Engineer: A phenylalanine projecting from a helix is the most distinctive residue of this site, on a polymerase nucleotidyl transferase domain-containing protein from Ignavibacteriota.

The target sequence is: MYSKENVETIIRSFLEAIQNEIHVDGVYLFGSYAKGTPSKYSDIDLAIVSRDFEGIRFFDRKRLIKYIVKVNTDIQLHPFKTDYFTTDDPFVEEIIRTGIRFN

The starting design, a 74-residue minibinder, is: MTVVELARKLLAAETLEELRDVVREYFGVSKEVDVEVEAYLTEDGYLKYIIRLNGRVVAIYKVPIEESGYPYNQ

Structure prediction before any mutation:
């Protein structure tokens, strides 16, 4: 289980690692770490919003797995193509409402 | 075909329809069957695959990332 400061360091290291791969339009920490209720087994739920994603989660995740391996494997990546990141999607609405934006 | 060979073919697919066809061939089902594939890295270093046919989960596989053919050291 990570402290708040350690989670922030992990996120910023990840953002630095991917900066030359994709243009990042938005970054949100959500889930248990954002809510302050993490357990020993909690993933770091991280939404990455980018115009450079193609909008197919399999391929958008595949593109960034090597950076998760390099930085921290507790990162659970949730990629969103920027055009699909709208509050019409209840999952996106929850991320925006309950999450912590890091950019 | 083994689960490891399946995982490598899924990672080699370049389009969504190729990805779907790899699964259809593996399970011996027609092109009319809808296929969903999720893959993500677990904290212990596995690629976890969840395969749905017509909305129903039919398989959950875990393959060590070093056996999957994923180029994580590039």

How do they meet?

Analyst: Every structure and effect here comes from prediction, with nothing measured. That phenylalanine, target Phe58, lies against binder Leu19, Val37 and Ala39. Farther along the same target helix, Lys62, Ile65 and Lys66 meet the binder's Tyr70, and Ile68 meets its Leu41.

Engineer: Where does the binder mutant alanine 39 to aspartate stand relative to the start?

Analyst: Far behind in predicted binding. Ala39, on the binder's first strand, rests against target Phe58, and with aspartate no reliable complex emerges. Burying a charge beside an aromatic ring is probably costly.

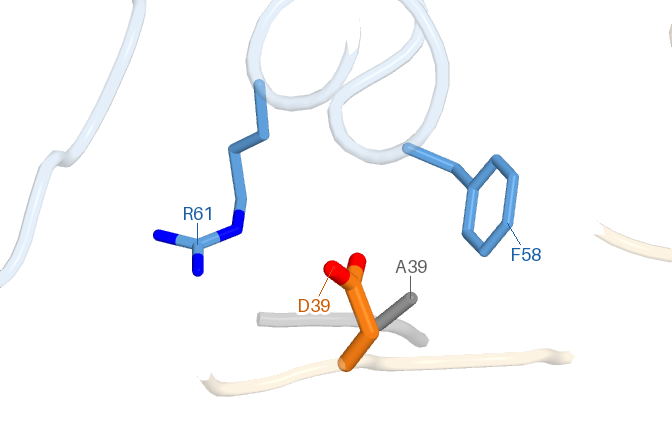
Alanine 39 to aspartate, with the old side chain gray, the new one orange, and target Phe58 and Arg61 blue. Dashes in these pictures mark polar contacts in a single prediction; the discussion ignores those that don't recur across predictions.

Engineer: Is tyrosine 70 to arginine likely to make the binder stickier?

Analyst: No, it is predicted to be much less sticky. This loop tyrosine lies against target Lys62, Ile65 and Lys66 and hydrogen-bonds to their backbone. The mutant has no dependable placement, perhaps because arginine brings positive charge between two lysines.

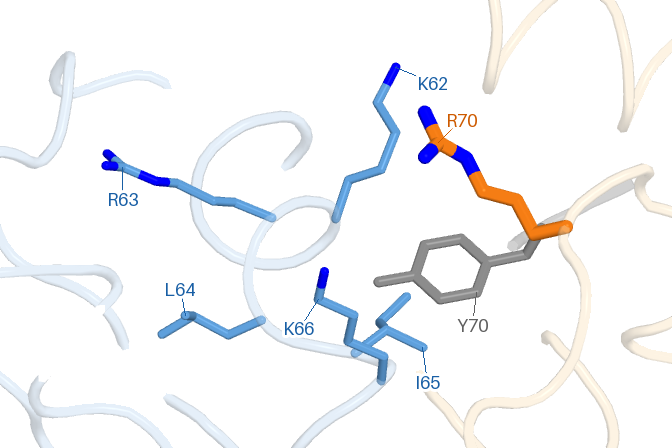
Tyrosine 70 to arginine, beside target Lys62, Ile65 and Lys66.

Engineer: Up, down or flat: how does leucine 41 to phenylalanine, with glutamate 43 to tyrosine, affect binding?

Analyst: Sharply down, as modelled. Leu41 on the first strand touches target Ile68 and Thr73, while Glu43 in the following loop makes a backbone hydrogen bond to that threonine. With two aromatics, docking becomes uncertain, and either could be responsible.

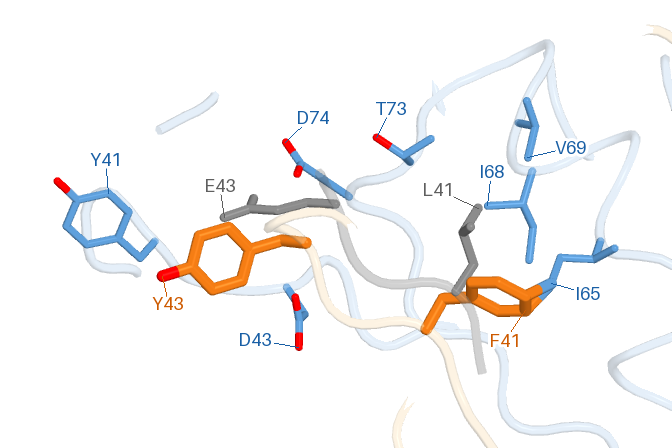
Leucine 41 to phenylalanine and glutamate 43 to tyrosine, near target Ile68, Thr73 and Asp74.

Engineer: Which better describes glutamate 14 to isoleucine with tyrosine 70 to tryptophan: stronger than the running best, or weaker?

Analyst: A far weaker binder in the prediction, with no settled position on the target. Glu14, in a loop, only grazes target Phe59, so disturbing Tyr70's hydrogen bonds is the likelier cause, though the pair leaves that unproven.

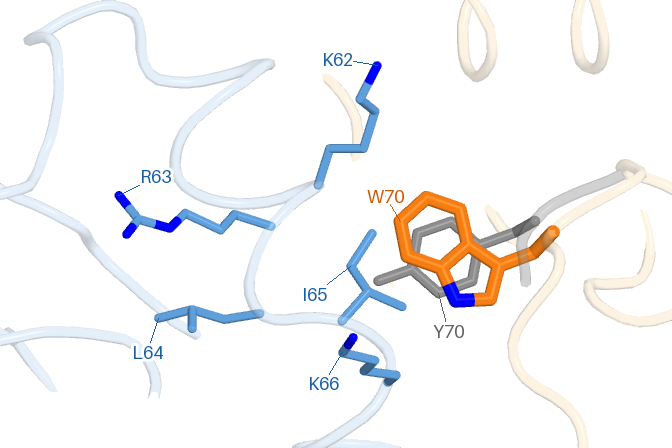
Tyrosine 70 to tryptophan, beside target Lys62, Ile65 and Lys66.

Engineer: Does alanine 39 to tryptophan, with glutamate 43 to lysine, compromise recognition of the target?

Analyst: No, predicted recognition improves greatly. Where alanine reaches only target Phe58, tryptophan also covers Arg61, Lys62 and Ile65 and hydrogen-bonds to the Phe58 backbone. Glutamate sits near the like charges of target Asp43 and Asp74, whereas lysine forms a salt bridge with Asp74 and hydrogen-bonds to the backbone of target Tyr41 and Ser42. Binder Leu47 also gains contact with target Ile65. Fuller packing and charge relief may both help, and both mutations enter the running best.

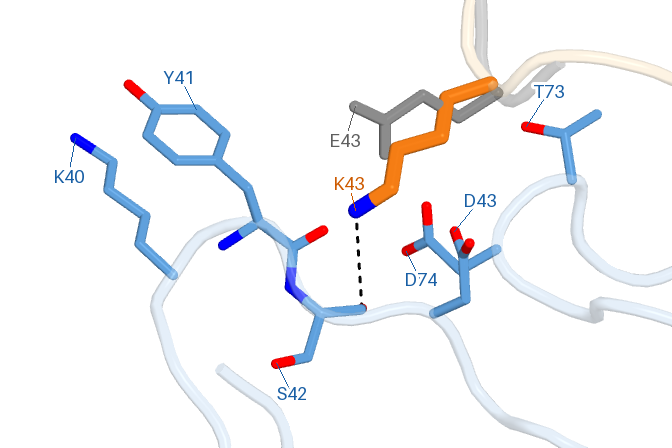
Glutamate 43 to lysine, near target Tyr41, Ser42, Asp43 and Asp74.

Engineer: Is the interaction likely to be reinforced by leucine 41 to asparagine?

Analyst: No, it is expected to be undermined. Leucine now lies against target Ile65 and Ile68. Asparagine trades that for hydrogen bonds with target Thr73, Ile75 and Gln76, which apparently do not repay the lost hydrophobic contact. Polar groups must give up water to make such bonds.

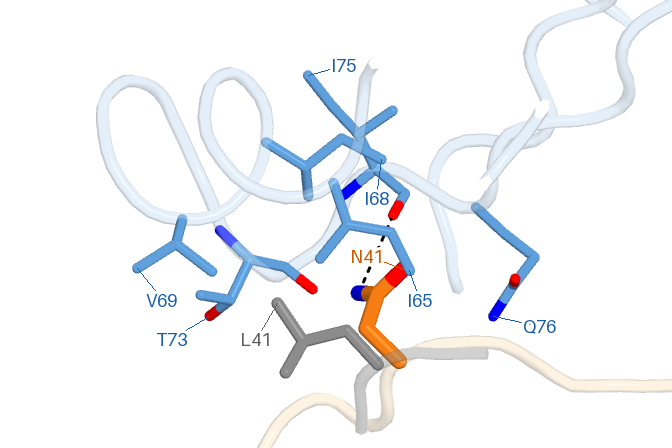
Leucine 41 to asparagine, among target Ile65, Ile68, Thr73, Ile75 and Gln76.

Engineer: Where does alanine 13 to leucine, with glutamate 14 to leucine, stand against the running best?

Analyst: Far behind in computed binding. Both original loop residues skim target Phe59, and Ala13 also brushes target Lys62. The mutant yields no trustworthy complex, which such slight contacts do not explain.

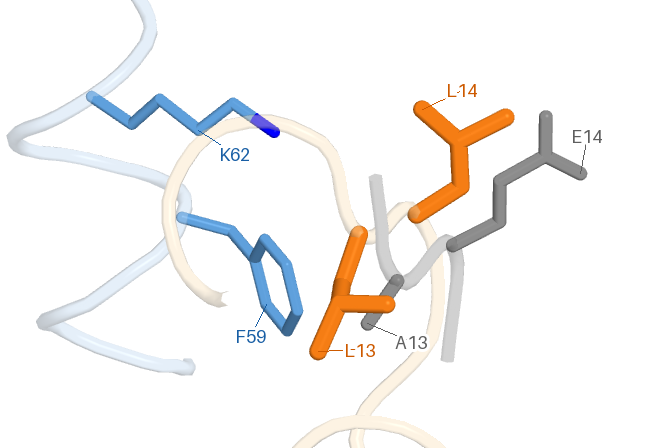
Alanine 13 to leucine and glutamate 14 to leucine, near target Phe59 and Lys62.

Engineer: Is valine 37 to isoleucine, with tryptophan 39 to lysine, likely to make the binder stickier?

Analyst: No, much less sticky by prediction. Both first-strand positions contact target Phe58, and the mutant finds no clear docking. Lysine would put a positive charge near target Arg61 and Lys62, a plausible penalty, but the isoleucine may contribute.

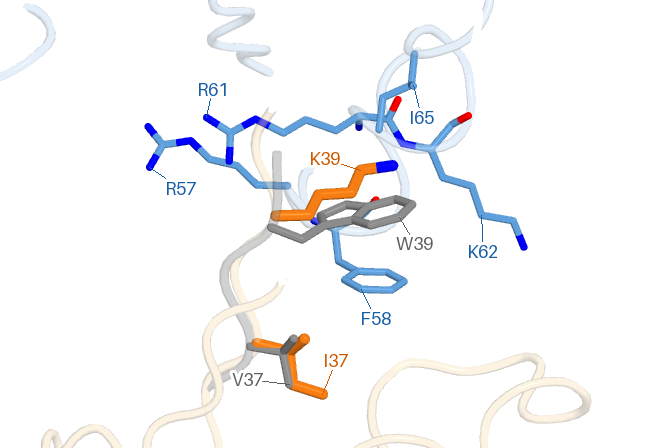
Valine 37 to isoleucine and tryptophan 39 to lysine, laid onto the earlier design's pose beside target Phe58, Arg61 and Lys62.

Engineer: Up, down or flat: what does leucine 11 to tyrosine do to binding?

Analyst: Predicted binding goes far down. This first-helix position keeps its backbone hydrogen bond to target Lys62, and the ring adds packing there. However, binder Tyr70 loses its packing against that lysine and its hydrogen bonds to the backbone of target Lys62 and Lys66. The new contact may come at the expense of better ones.

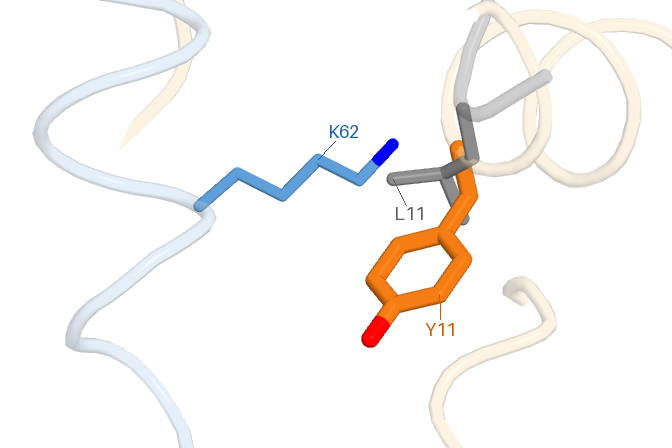
Leucine 11 to tyrosine, beside target Lys62.

Engineer: With its own isoleucine 65 changed to asparagine, is the binder stronger or weaker?

Analyst: Much weaker, as modelled, with no convincing bound arrangement. This loop residue only brushes target Ile65 and Val69, so its contacts do not account for the drop. It might support the binder's own structure.

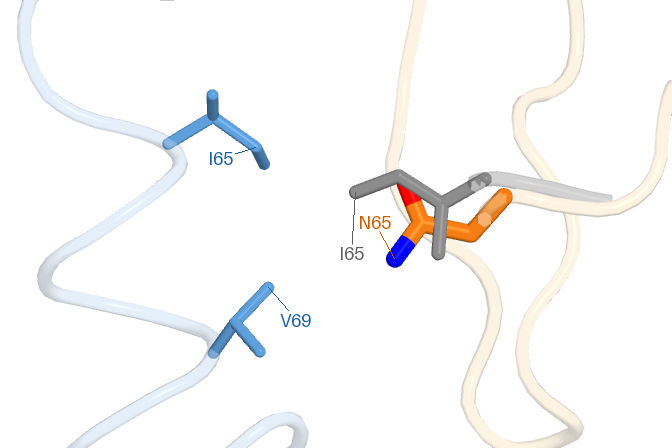
Binder isoleucine 65 to asparagine, near target Ile65 and Val69.

Engineer: Does lysine 43 to serine compromise recognition?

Analyst: No, predicted recognition is about the same. Serine gives up the salt bridge to target Asp74 and the bonds to target Tyr41 and Ser42, but still touches Asp74 and keeps the backbone hydrogen bond to target Thr73. The salt bridge therefore seems dispensable, although the running best retains lysine.

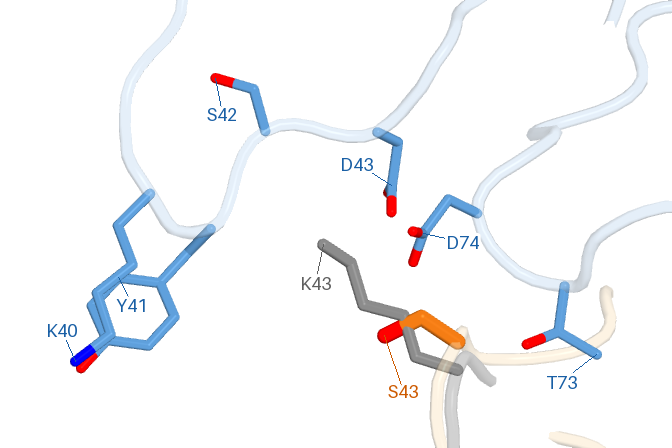
Lysine 43 to serine, near target Tyr41, Ser42, Thr73 and Asp74.

Engineer: Is the interaction likely to be reinforced by glutamate 14 to histidine with leucine 41 to glutamate?

Analyst: No, it is predicted to be badly undermined, and no credible complex forms. Glu14 hardly reaches target Phe59, whereas Leu41 covers target Ile65 and Ile68. A carboxylate on that greasy patch is the natural suspect, though its effect is not isolated.

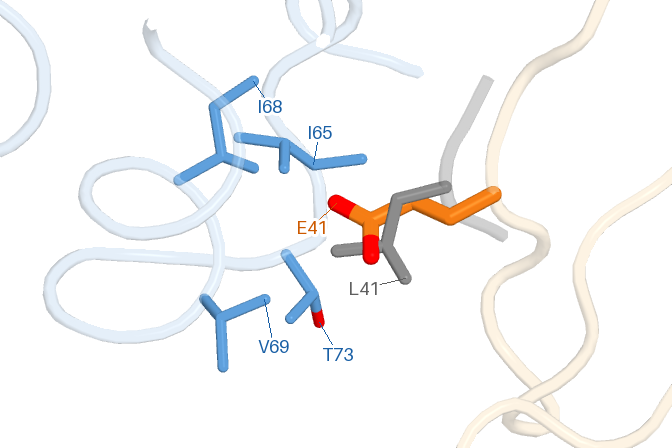
Leucine 41 to glutamate, facing target Ile65, Ile68 and Val69.

Engineer: Where does glycine 45 to leucine stand relative to the running best?

Analyst: Ahead in predicted binding. Glycine, on the second strand, has no consistent target contact, while leucine reaches target Val69. Covering more hydrophobic surface seems to outweigh the hydrogen bond that binder Lys43 loses to target Tyr41. Leu45 is carried forward.

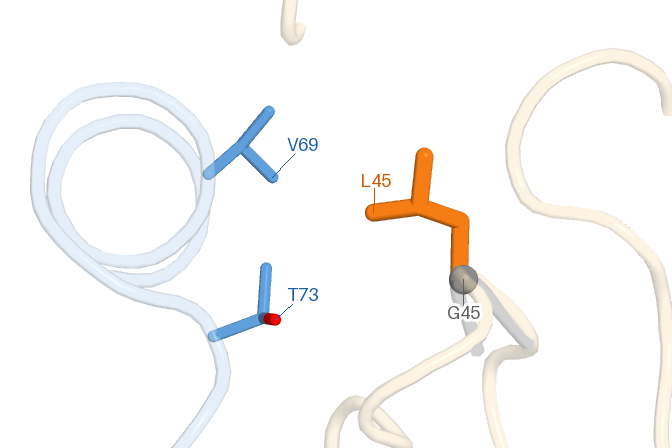
Glycine 45 to leucine, near target Val69 and Thr73.

Engineer: Is tryptophan 39 to leucine, with lysine 43 to histidine, likely to make the binder stickier?

Analyst: Yes, it is expected to be stickier, and it becomes the running best. Leucine lacks tryptophan's hydrogen bonds but still meets target Phe58, Lys62 and Ile65. Histidine keeps the backbone bond to target Thr73 while dropping salt bridges to target Asp43 and Asp74. Binder Leu19, Tyr40 and Leu41 gain contact with target Phe59, Arg61 and Val69, respectively. The surfaces may fit more closely, but neither mutation can take sole credit.

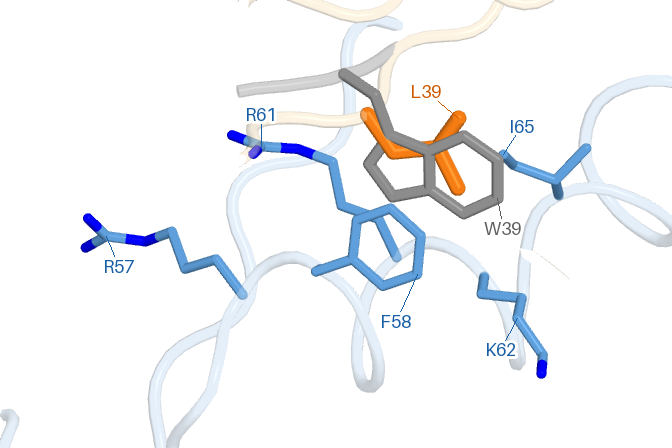
Tryptophan 39 to leucine, among target Phe58, Arg61, Lys62 and Ile65.

Engineer: Up, down or flat for glutamate 14 to methionine?

Analyst: Flat, in computed binding. Either side chain merely grazes target Phe59, so the added hydrophobicity probably has little to work on. Glutamate stays.

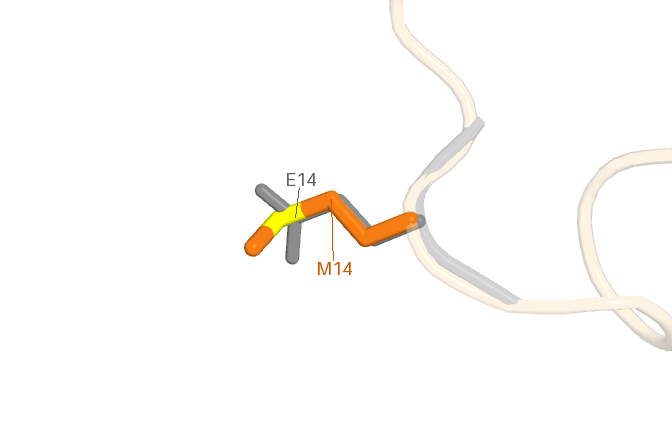
Glutamate 14 to methionine, with no target residue close enough to be drawn.

Engineer: Does leucine 16 to lysine, with histidine 43 to leucine, give a stronger binder or a weaker one?

Analyst: A weaker one, by prediction. Position 16, on the second helix, still touches target Ile56. Position 43 loses its backbone hydrogen bond to target Thr73, and binder Tyr72 leaves target Val69. A shifted loop could explain this, but the two mutations' effects cannot be separated.

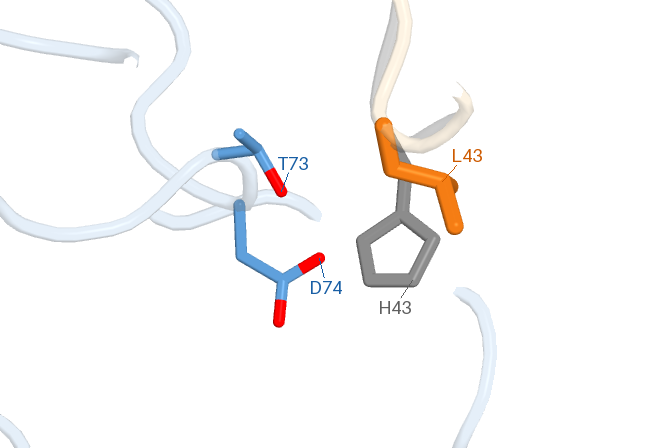
Histidine 43 to leucine, beside target Thr73 and Asp74.

Engineer: Does valine 37 to phenylalanine compromise recognition?

Analyst: Yes, modelled recognition suffers. Either residue contacts target Phe58, and binder Leu10 now joins in, but Leu41 loses target Val69. Extra bulk at one end of the strand may disturb the fit at the other.

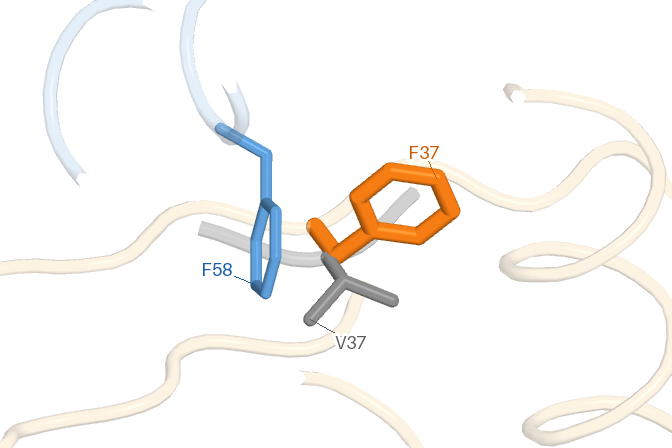
Valine 37 to phenylalanine, beside target Phe58.

Engineer: Is the interaction likely to be reinforced by valine 37 to leucine with leucine 39 to glutamine?

Analyst: No, it is predicted to be severely undermined. Both positions still touch target Phe58, but glutamine gives up target Lys62 and Ile65. Binder Leu41 and Leu47 also lose that isoleucine, and Leu41 loses target Val69. A polar residue at 39 plausibly loosens the whole cluster, though Leu37 may share the blame.

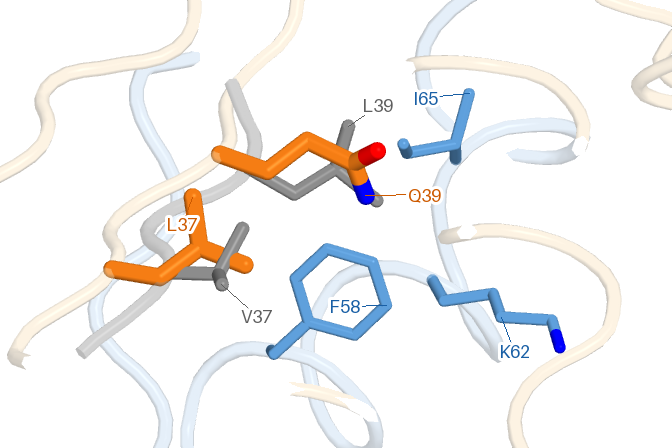
Valine 37 to leucine and leucine 39 to glutamine, near target Phe58, Lys62 and Ile65.

Engineer: Where does leucine 10 to isoleucine, with tyrosine 49 to phenylalanine, stand against the running best?

Analyst: About level in predicted binding, so neither is kept. Position 10, on the first helix, goes from grazing target Phe58 to resting against it, while position 49, on the second strand, loses steady contact with that ring. Binder Leu19 also leaves target Phe59. The gain and losses may cancel.

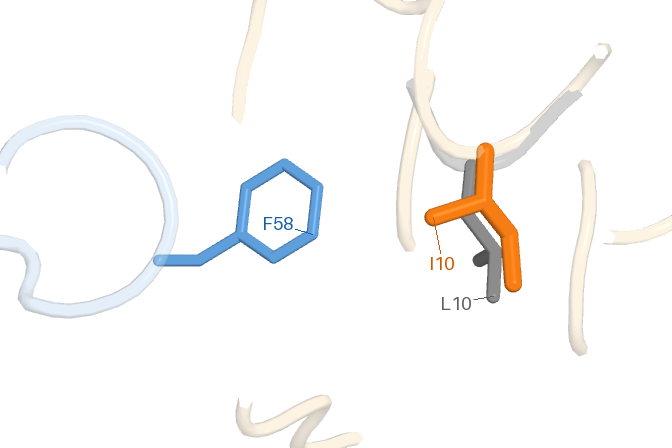
Leucine 10 to isoleucine, beside target Phe58.

Engineer: Which design ranks best overall?

Analyst: The one carrying alanine 39 to leucine, glutamate 43 to histidine and glycine 45 to leucine. It is predicted to bind far better than the start, with a confidently modelled interface.

Its sequence is: MTVVELARKLLAAETLEELRDVVREYFGVSKEVDVEVELYLTHDLYLKYIIRLNGRVVAIYKVPIEESGYPYNQ

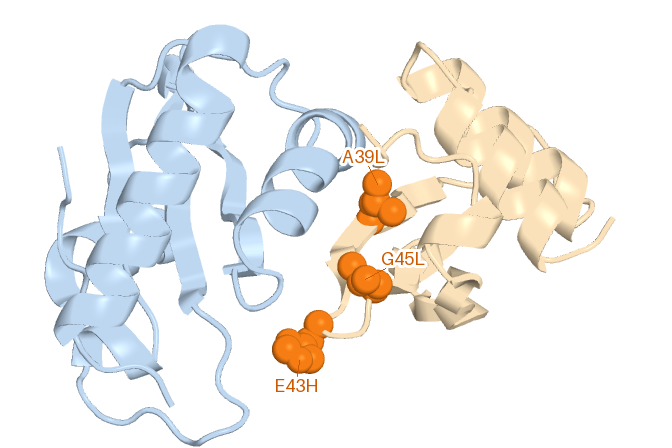
The whole final complex, with the target pale blue, the binder pale orange and side chains that differ from the start as orange spheres.

Engineer: What does this target want from a binder?

Analyst: The predictions favor a continuous hydrophobic surface along the target helix from Phe58 through Ile65 and Ile68 to Val69. Binder leucines at 39, 41, 45 and 47 supply it, with tryptophan also accommodated at 39. They favor a compact valine at 37, leucine at 11, and tyrosine at 70, which both packs against the helix and hydrogen-bonds to its backbone. At 43, histidine, lysine and serine all preserve the backbone bond to target Thr73 without placing an acid beside the target's aspartates.

They argue against polar or charged residues at 39 and 41, aromatic rings at 11 and 37, and giving up the binder's Tyr70 or Ile65, although some of that evidence comes from paired mutations. Extra hydrogen bonds appear a poor trade here when they cost hydrophobic packing.